The target is a DUF2829 domain-containing protein: MNIRDAVREAERVGAKGIEREPYGLFIKPTNTTDCCIICTPWKKVPRWEPNYDDLASDDWYVVPEKGSDKNV

The starting nanobody, numbered sequentially along the chain: QVQLVESGGGLVQAGASLRLSCAASGSDLHDPYGSLGWYRQAPGKQRELVAAILLINDAINYADSVKGRFTISRDRAKNMVYLQMNSLKPEDTAVYYCNFLAIEGYRYYHSWGQGTQVTVSS

Co-folded model of the target and the binder:
Amino acid sequence: MNIRDAVREAERVGAKGIEREPYGLFIKPTNTTDCCIICTPWKKVPRWEPNYDDLASDDWYVVPEKGSDKNV
Amino acid sequence: QVQLVESGGGLVQAGASLRLSCAASGSDLHDPYGSLGWYRQAPGKQRELVAAILLINDAINYADSVKGRFTISRDRAKNMVYLQMNSLKPEDTAVYYCNFLAIEGYRYYHSWGQGTQVTVSS
Repeated sequence: MNIRDAVREAERVGAKGIEREPYGLFIKPTNTTDCCIICTPWKKVPRWEPNYDDLASDDWYVVPEKGSDKNV
Repeated sequence: QVQLVESGGGLVQAGASLRLSCAASGSDLHDPYGSLGWYRQAPGKQRELVAAILLINDAINYADSVKGRFTISRDRAKNMVYLQMNSLKPEDTAVYYCNFLAIEGYRYYHSWGQGTQVTVSS
């Protein structure tokens, strides 16, 4: 799905965020001054700077609360 | 930039073992927030993470489908990362890619190798 639909679906189902790459990192969208947050198993980086391809792509997925934590 | 070159793919029988190697080079390999790892993509499927190592402390993350069968390791001095694949199954058939993930400022990016084919026949 595109980034717009992914963000809206993630909010609707209470997901952790959205990703293009399964099992790597995910983006947590917010309406705060942190903006969209890059989330990895070891670091969170607020105010993600998307590139054109991030915005135009249709390979976005929702990251559910269960089964998305791969810290082992 | 980081350059990645994979090797060690091939055709093997189910239950066999295979060891993949990735030679990494570039200035960004000293980034403490960077990770090296392996992804795979089977035909008609999404690319998925297999295993990754965090460069600062060697913390490891495995996909559930490979835990107990695959082992990731690295040689810091040679900038090599390895994937030991044991008890291979036909569903492990994919192109395996070496990957570098960097977080720089407010961005992230992946660097990818060319891929190496692994085929597991029954």

Every structure described here was modelled, and every gain, loss or tie was calculated rather than measured.

## Round 1: L54→M and I60→P

This CDR2 pair left predicted affinity about the same. The starting design had no reliable pose to compare with. In the variant, M54 rested against target W42, while P60 found no lasting partner. The starting sequence remained the baseline.

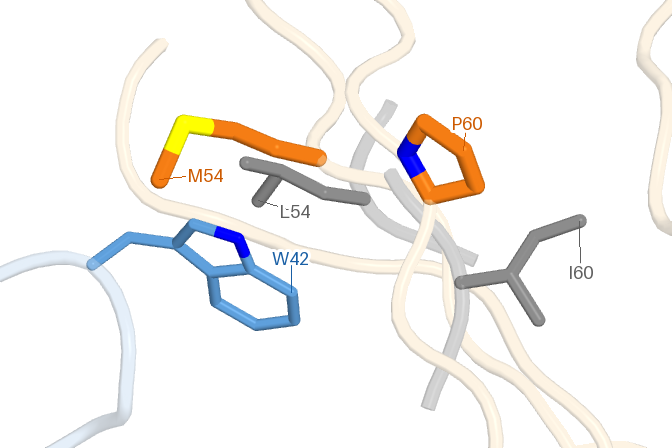
L54→M and I60→P with target W42; close-ups show old side chains gray, new ones orange and target residues blue. In every panel, a dashed line is a polar contact in that particular model; the text goes by what most predictions agree on, which may be fewer bonds.

## Round 2: A59→N

The calculation was indifferent to A59→N in CDR2, so it was not kept. The asparagine only grazed target W42, probably too lightly to matter.

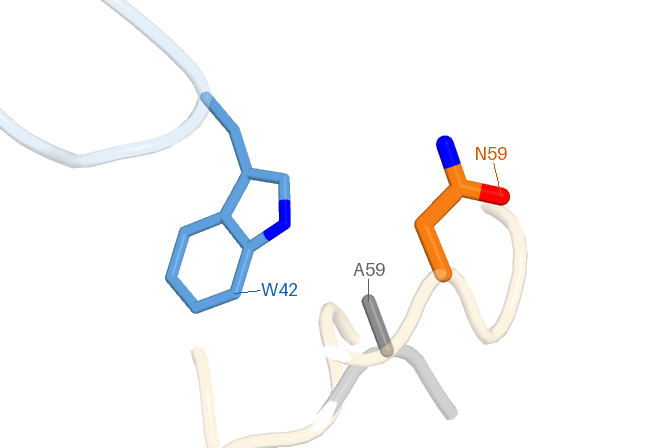
A59→N with target W42.

## Round 3: N61→S

With N61→S in CDR2, predicted affinity again held level and the baseline stayed. The short, polar serine made no consistent contact with the target.

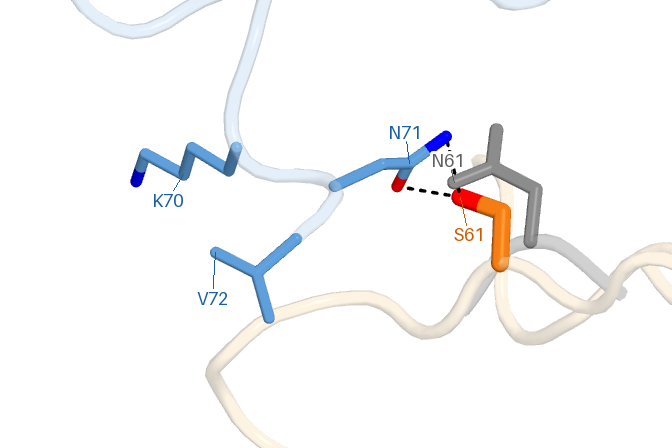
N61→S with target K70, N71 and V72.

## Round 4: L54→I and Y108→K

Predicted affinity fell when L54→I in CDR2 was combined with Y108→K in CDR3, and both were dropped. Neither baseline nor variant docked convincingly, so contacts could not explain the loss.

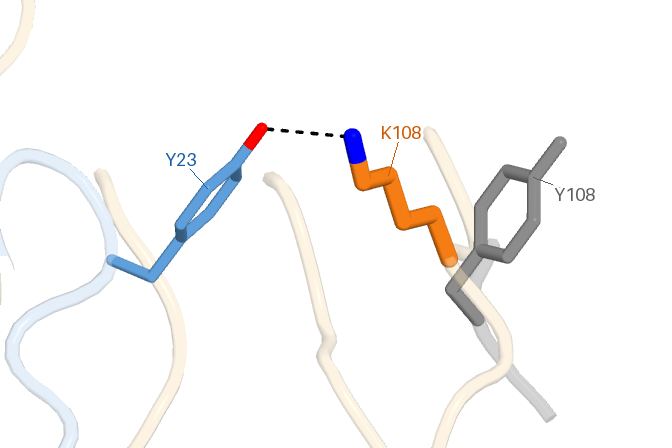
Y108→K with target Y23, the old binder overlaid on the new pose.

## Round 5: Y106→I and Y108→W

These two CDR3 substitutions were disfavored by the calculation and discarded. One removed an aromatic ring and the other enlarged one, but without a dependable pose the cause remained unknown.

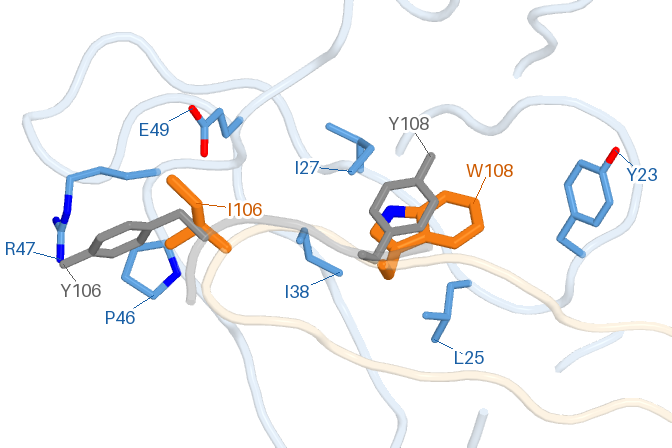
Y106→I and Y108→W with target Y23, L25, I27, I38, P46, R47 and E49.

## Round 6: L101→G and Y106→M

Pairing L101→G with Y106→M in CDR3 lowered predicted affinity, leaving the baseline as it was. Glycine removes a hydrophobic side chain and loosens the backbone, though the placement was too uncertain to show whether that mattered.

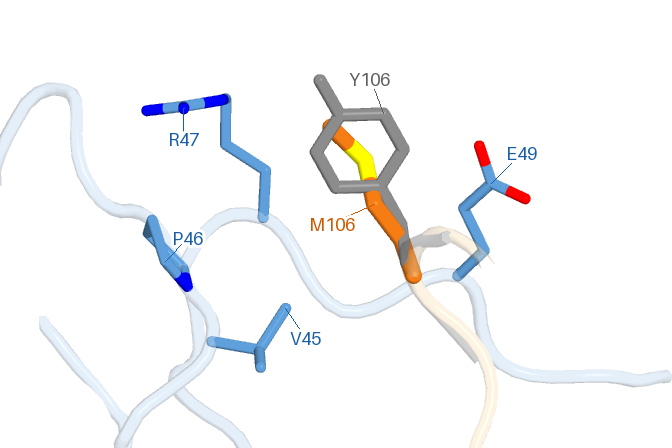
Y106→M with target V45, P46, R47 and E49.

## Round 7: Y33→D and Y106→H

Predicted affinity rose with Y33→D in CDR1 and Y106→H in CDR3, and this design became the baseline.

It also had a credible pose. D33 lay against target K43 and formed a salt bridge with it. H106 hydrogen-bonded to the backbone of target P46 and R47, packed against R47 and E49, and made a backbone-to-backbone hydrogen bond with E49. Aspartate complements lysine's charge, and histidine's ring nitrogens suit exposed backbone groups. Either or both could have produced the gain.

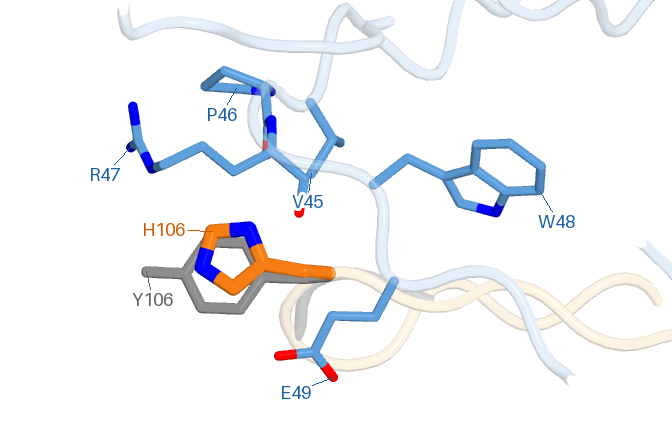
Y106→H with target V45, P46, R47, W48 and E49.

## Round 8: S35→T and Y108→R

S35→T in CDR1 with Y108→R in CDR3 made little difference to predicted affinity and was not adopted.

S35 had touched target W42, whereas T35 had no steady partner. Y108 had covered a hydrophobic patch formed by target L25, I38 and W48. Arginine kept only I38 but reached target E19 for a salt bridge, which may have offset the lost packing.

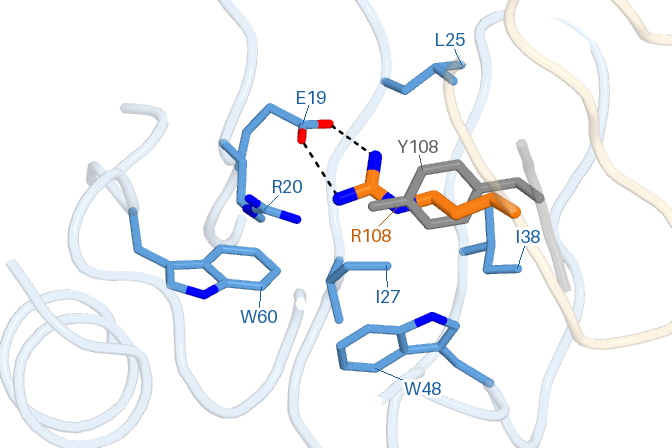
Y108→R with target E19, L25, I38 and W48.

## Round 9: L54→H and N61→H

Two histidines in CDR2 were neutral in the calculation, so the baseline stood.

Like the leucine, H54 packed against target W42, and it added a hydrogen bond there. N61 had only brushed target P41 and W42, while H61 settled against P41. Elsewhere, binder Y39 lost contact with target Y23, so gains and losses may have cancelled.

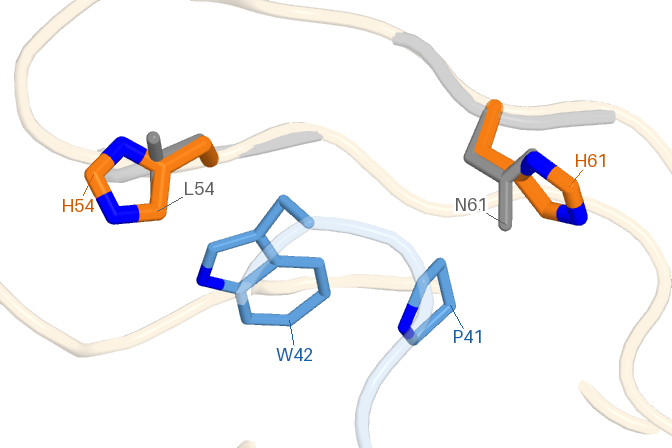
L54→H and N61→H with target P41 and W42, the old binder overlaid on the new pose.

## Round 10: H106→K and Y108→R

With both CDR3 substitutions in place, predicted affinity fell and the pair was rejected.

The model no longer placed the nanobody with confidence, leaving no dependable counterpart to the histidine's backbone bonds or the tyrosine's packing. Since R108 had been tolerated in round 8, K106 was the likelier cause, perhaps because flexible lysine could not reproduce histidine's bonding geometry. It was not tested alone, however.

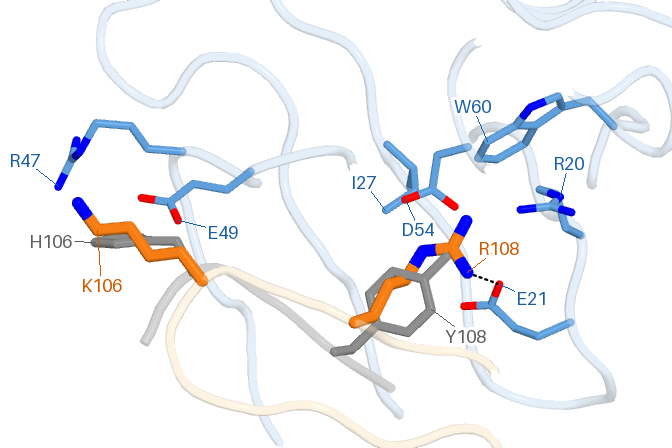
H106→K and Y108→R with target R20, E21, I27, R47, E49, D54 and W60.

## Round 11: I60→T

The calculation favored I60→T in CDR2, and it joined the baseline. Neither residue touched the target consistently, so contacts did not explain the gain. An indirect effect on the loop's shape was possible.

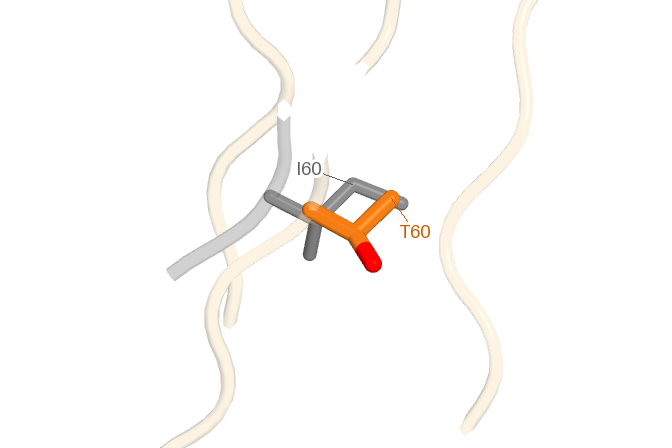
I60→T, with no target residue near enough to draw.

## Round 12: S35→R and A59→N

S35→R in CDR1 together with A59→N in CDR2 raised predicted affinity, and both were carried forward.

R35 packed against target W42, as serine had, but arginine offers a tryptophan more surface and a possible cation–π interaction. N59, like the alanine, had no stable contact, and binder Q46 lost a hydrogen bond to target Y61. The neutral result for A59→N in round 2 hinted that R35 was responsible, though that test used a different baseline.

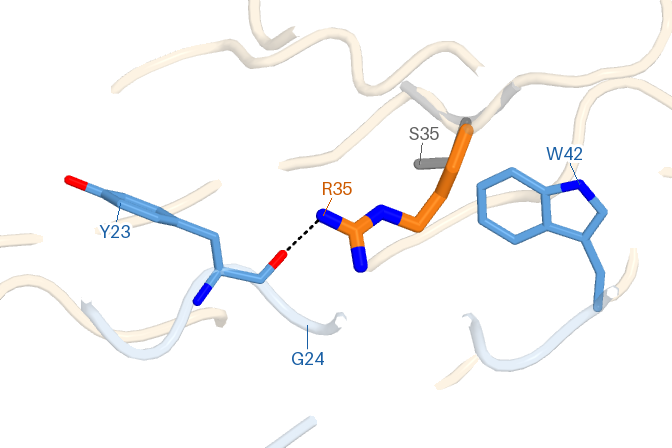
S35→R with target Y23, G24 and W42.

## Round 13: R35→M and L101→P

Predicted affinity fell sharply with R35→M in CDR1 and L101→P in CDR3, and neither was kept.

Methionine preserved the contact with target W42, but proline lost L101's packing against target L25 and W42. The pose shifted: binder I103 traded target T40 and W42 for V45, binder Y108 left target W48, and binder D33 gained a backbone hydrogen bond to W42. Proline may have distorted CDR3, although losing the arginine could also have contributed.

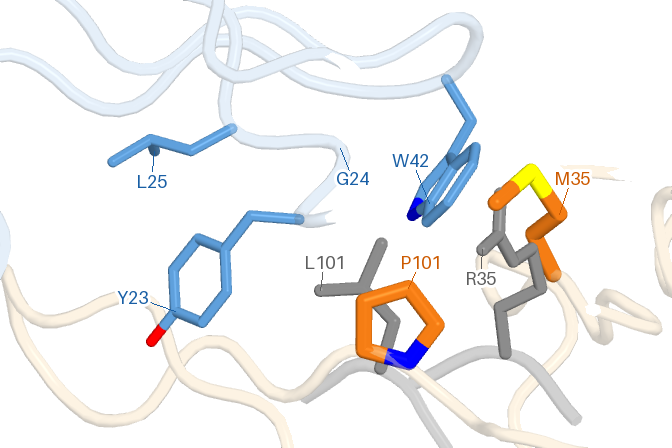
R35→M and L101→P with target Y23, G24, L25 and W42.

## Round 14: L54→G and H106→F

The calculation strongly disfavored L54→G in CDR2 with H106→F in CDR3, so the baseline was unchanged.

Glycine gave up the leucine's packing on target W42. F106 still lay against target R47 and E49 and kept the backbone bond to E49, but its nonpolar ring could not make histidine's hydrogen bonds to P46 and R47. Binder I103 also lost target T40 and W42. Weakening two separate sites at once plausibly explained the size of the drop.

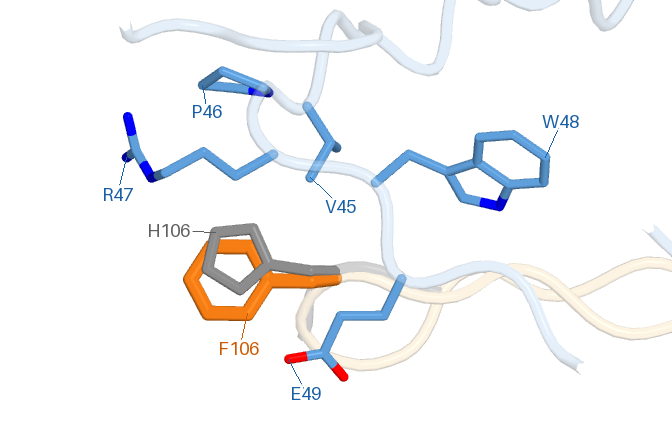
H106→F with target V45, P46, R47, W48 and E49.

## Round 15: N61→V and Y108→F

N61→V in CDR2 plus Y108→F in CDR3 brought a large fall in predicted affinity and was discarded.

In this baseline, N61 hydrogen-bonded to the backbone of target V72. Valine's side chain cannot do that, and it packed against target Y23 instead. F108 kept target L25 and I38 but exchanged W48 for I27. The nanobody moved, breaking the contacts of binder R35 and L101 with target W42, and of binder I103 with target T40. Both substitutions removed a polar group, and their effects could not be separated.

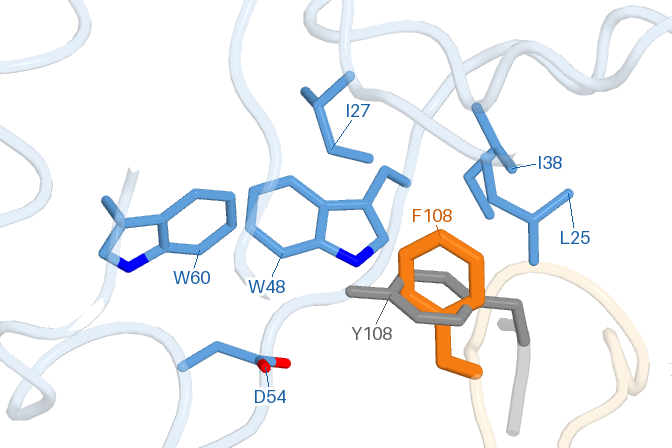
Y108→F with target L25, I27, I38 and W48.

## Round 16: G34→R and L36→V

This CDR1 pair was favored by the calculation and became part of the baseline.

R34 only skimmed target W42, as glycine had, and neither L36 nor V36 engaged the target. The new contacts appeared elsewhere: binder D33 hydrogen-bonded to W42, and binder L54 packed against target P41. The substitutions may therefore have helped by adjusting how the loops sat.

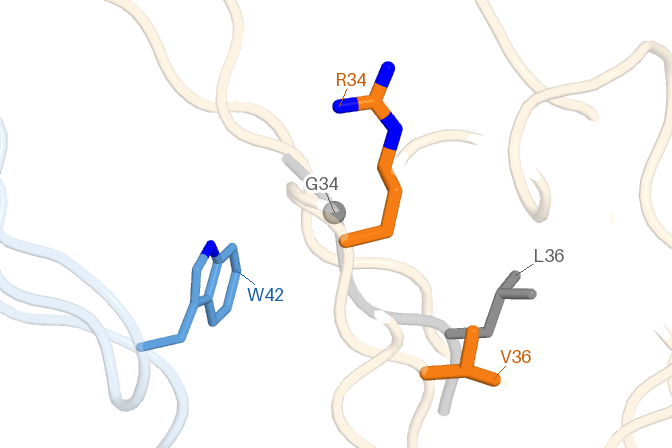
G34→R and L36→V with target W42.

## Round 17: R34→A and I56→A

Predicted affinity barely moved with R34→A in CDR1 and I56→A in CDR2, and the baseline was retained.

A34 grazed target W42 just as arginine had, while A56 lost the isoleucine's packing on it. Binder L54 left target P41 and binder I103 left W42, but binder W112 gained a hydrogen bond to target E21. Neither original side chain appeared essential, although the new bond may have masked a cost.

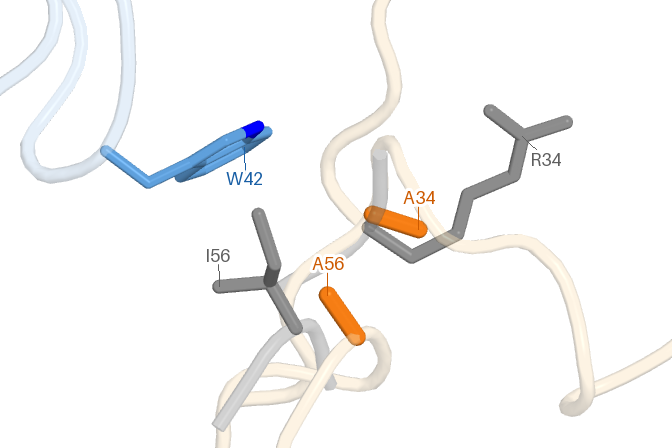
R34→A and I56→A with target W42.

## Round 18: I56→K and L101→R

Introducing I56→K in CDR2 and L101→R in CDR3 lowered predicted affinity, and the pair was set aside.

K56 lost contact with target W42. R101 kept W42, swapped target L25 for Y23, and hydrogen-bonded to the backbone of Y23 and V72. Binder I103 and H106 gained packing on target V45, and binder Y108 bonded to the backbone of target G24. However, the binder's D33, L54 and I103 lost their respective contacts with target W42, P41 and T40. The new hydrogen bonds apparently did not make up for the disturbed fit.

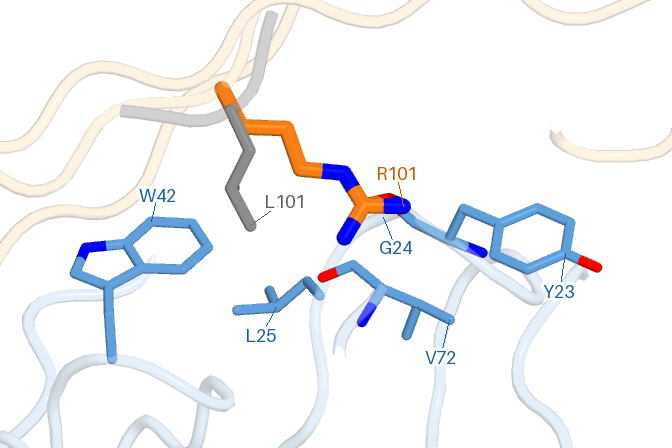
L101→R with target Y23, G24, L25, W42 and V72.

## The final design

The best design came from round 16 and carried Y33→D, G34→R, S35→R, L36→V, A59→N, I60→T and Y106→H. Its predicted affinity was far above that of the start, with moderate confidence in the modelled interface.

Final sequence: QVQLVESGGGLVQAGASLRLSCAASGSDLHDPDRRVGWYRQAPGKQRELVAAILLINDNTNYADSVKGRFTISRDRAKNMVYLQMNSLKPEDTAVYYCNFLAIEGHRYYHSWGQGTQVTVSS

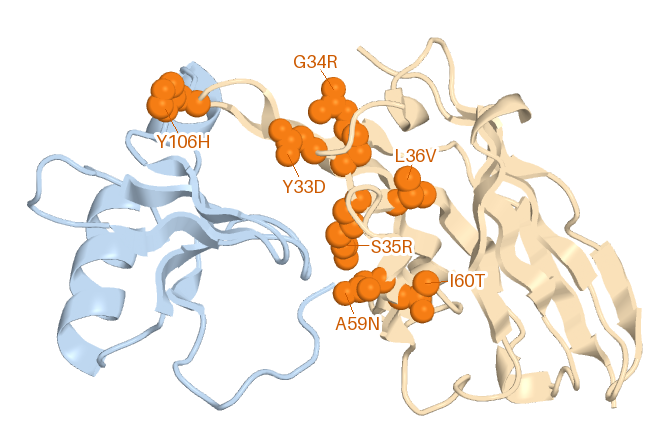
The final complex, with the target pale blue, the binder pale orange and side chains changed from the start as orange spheres.

The predictions favor surrounding target W42 with all three loops, using binder R35 and hydrophobic side chains at 54, 56, 101 and 103. Position 54 also tolerated histidine, and 56 tolerated alanine. Beside this cluster, an acid at binder 33 complements target K43, and binder N61 rests against target V72.

Along target P46 to E49, the models favor a hydrogen-bonding ring such as binder H106, with the neighboring R107 forming a salt bridge to E49. Binder Y108 suits the hydrophobic patch of target L25, I38 and W48, although arginine was tolerated when it reached target E19.

The calculations argue against glycine, proline or arginine at binder 101, against trading H106 for lysine or phenylalanine, and against stripping the side chain at 54 or the polar groups at 61 and 108 together. Each of these warnings comes from paired substitutions, so individual blame is uncertain. Positions with little or no contact still deserve testing, since T60 and the R34/V36 pair both raised predicted affinity.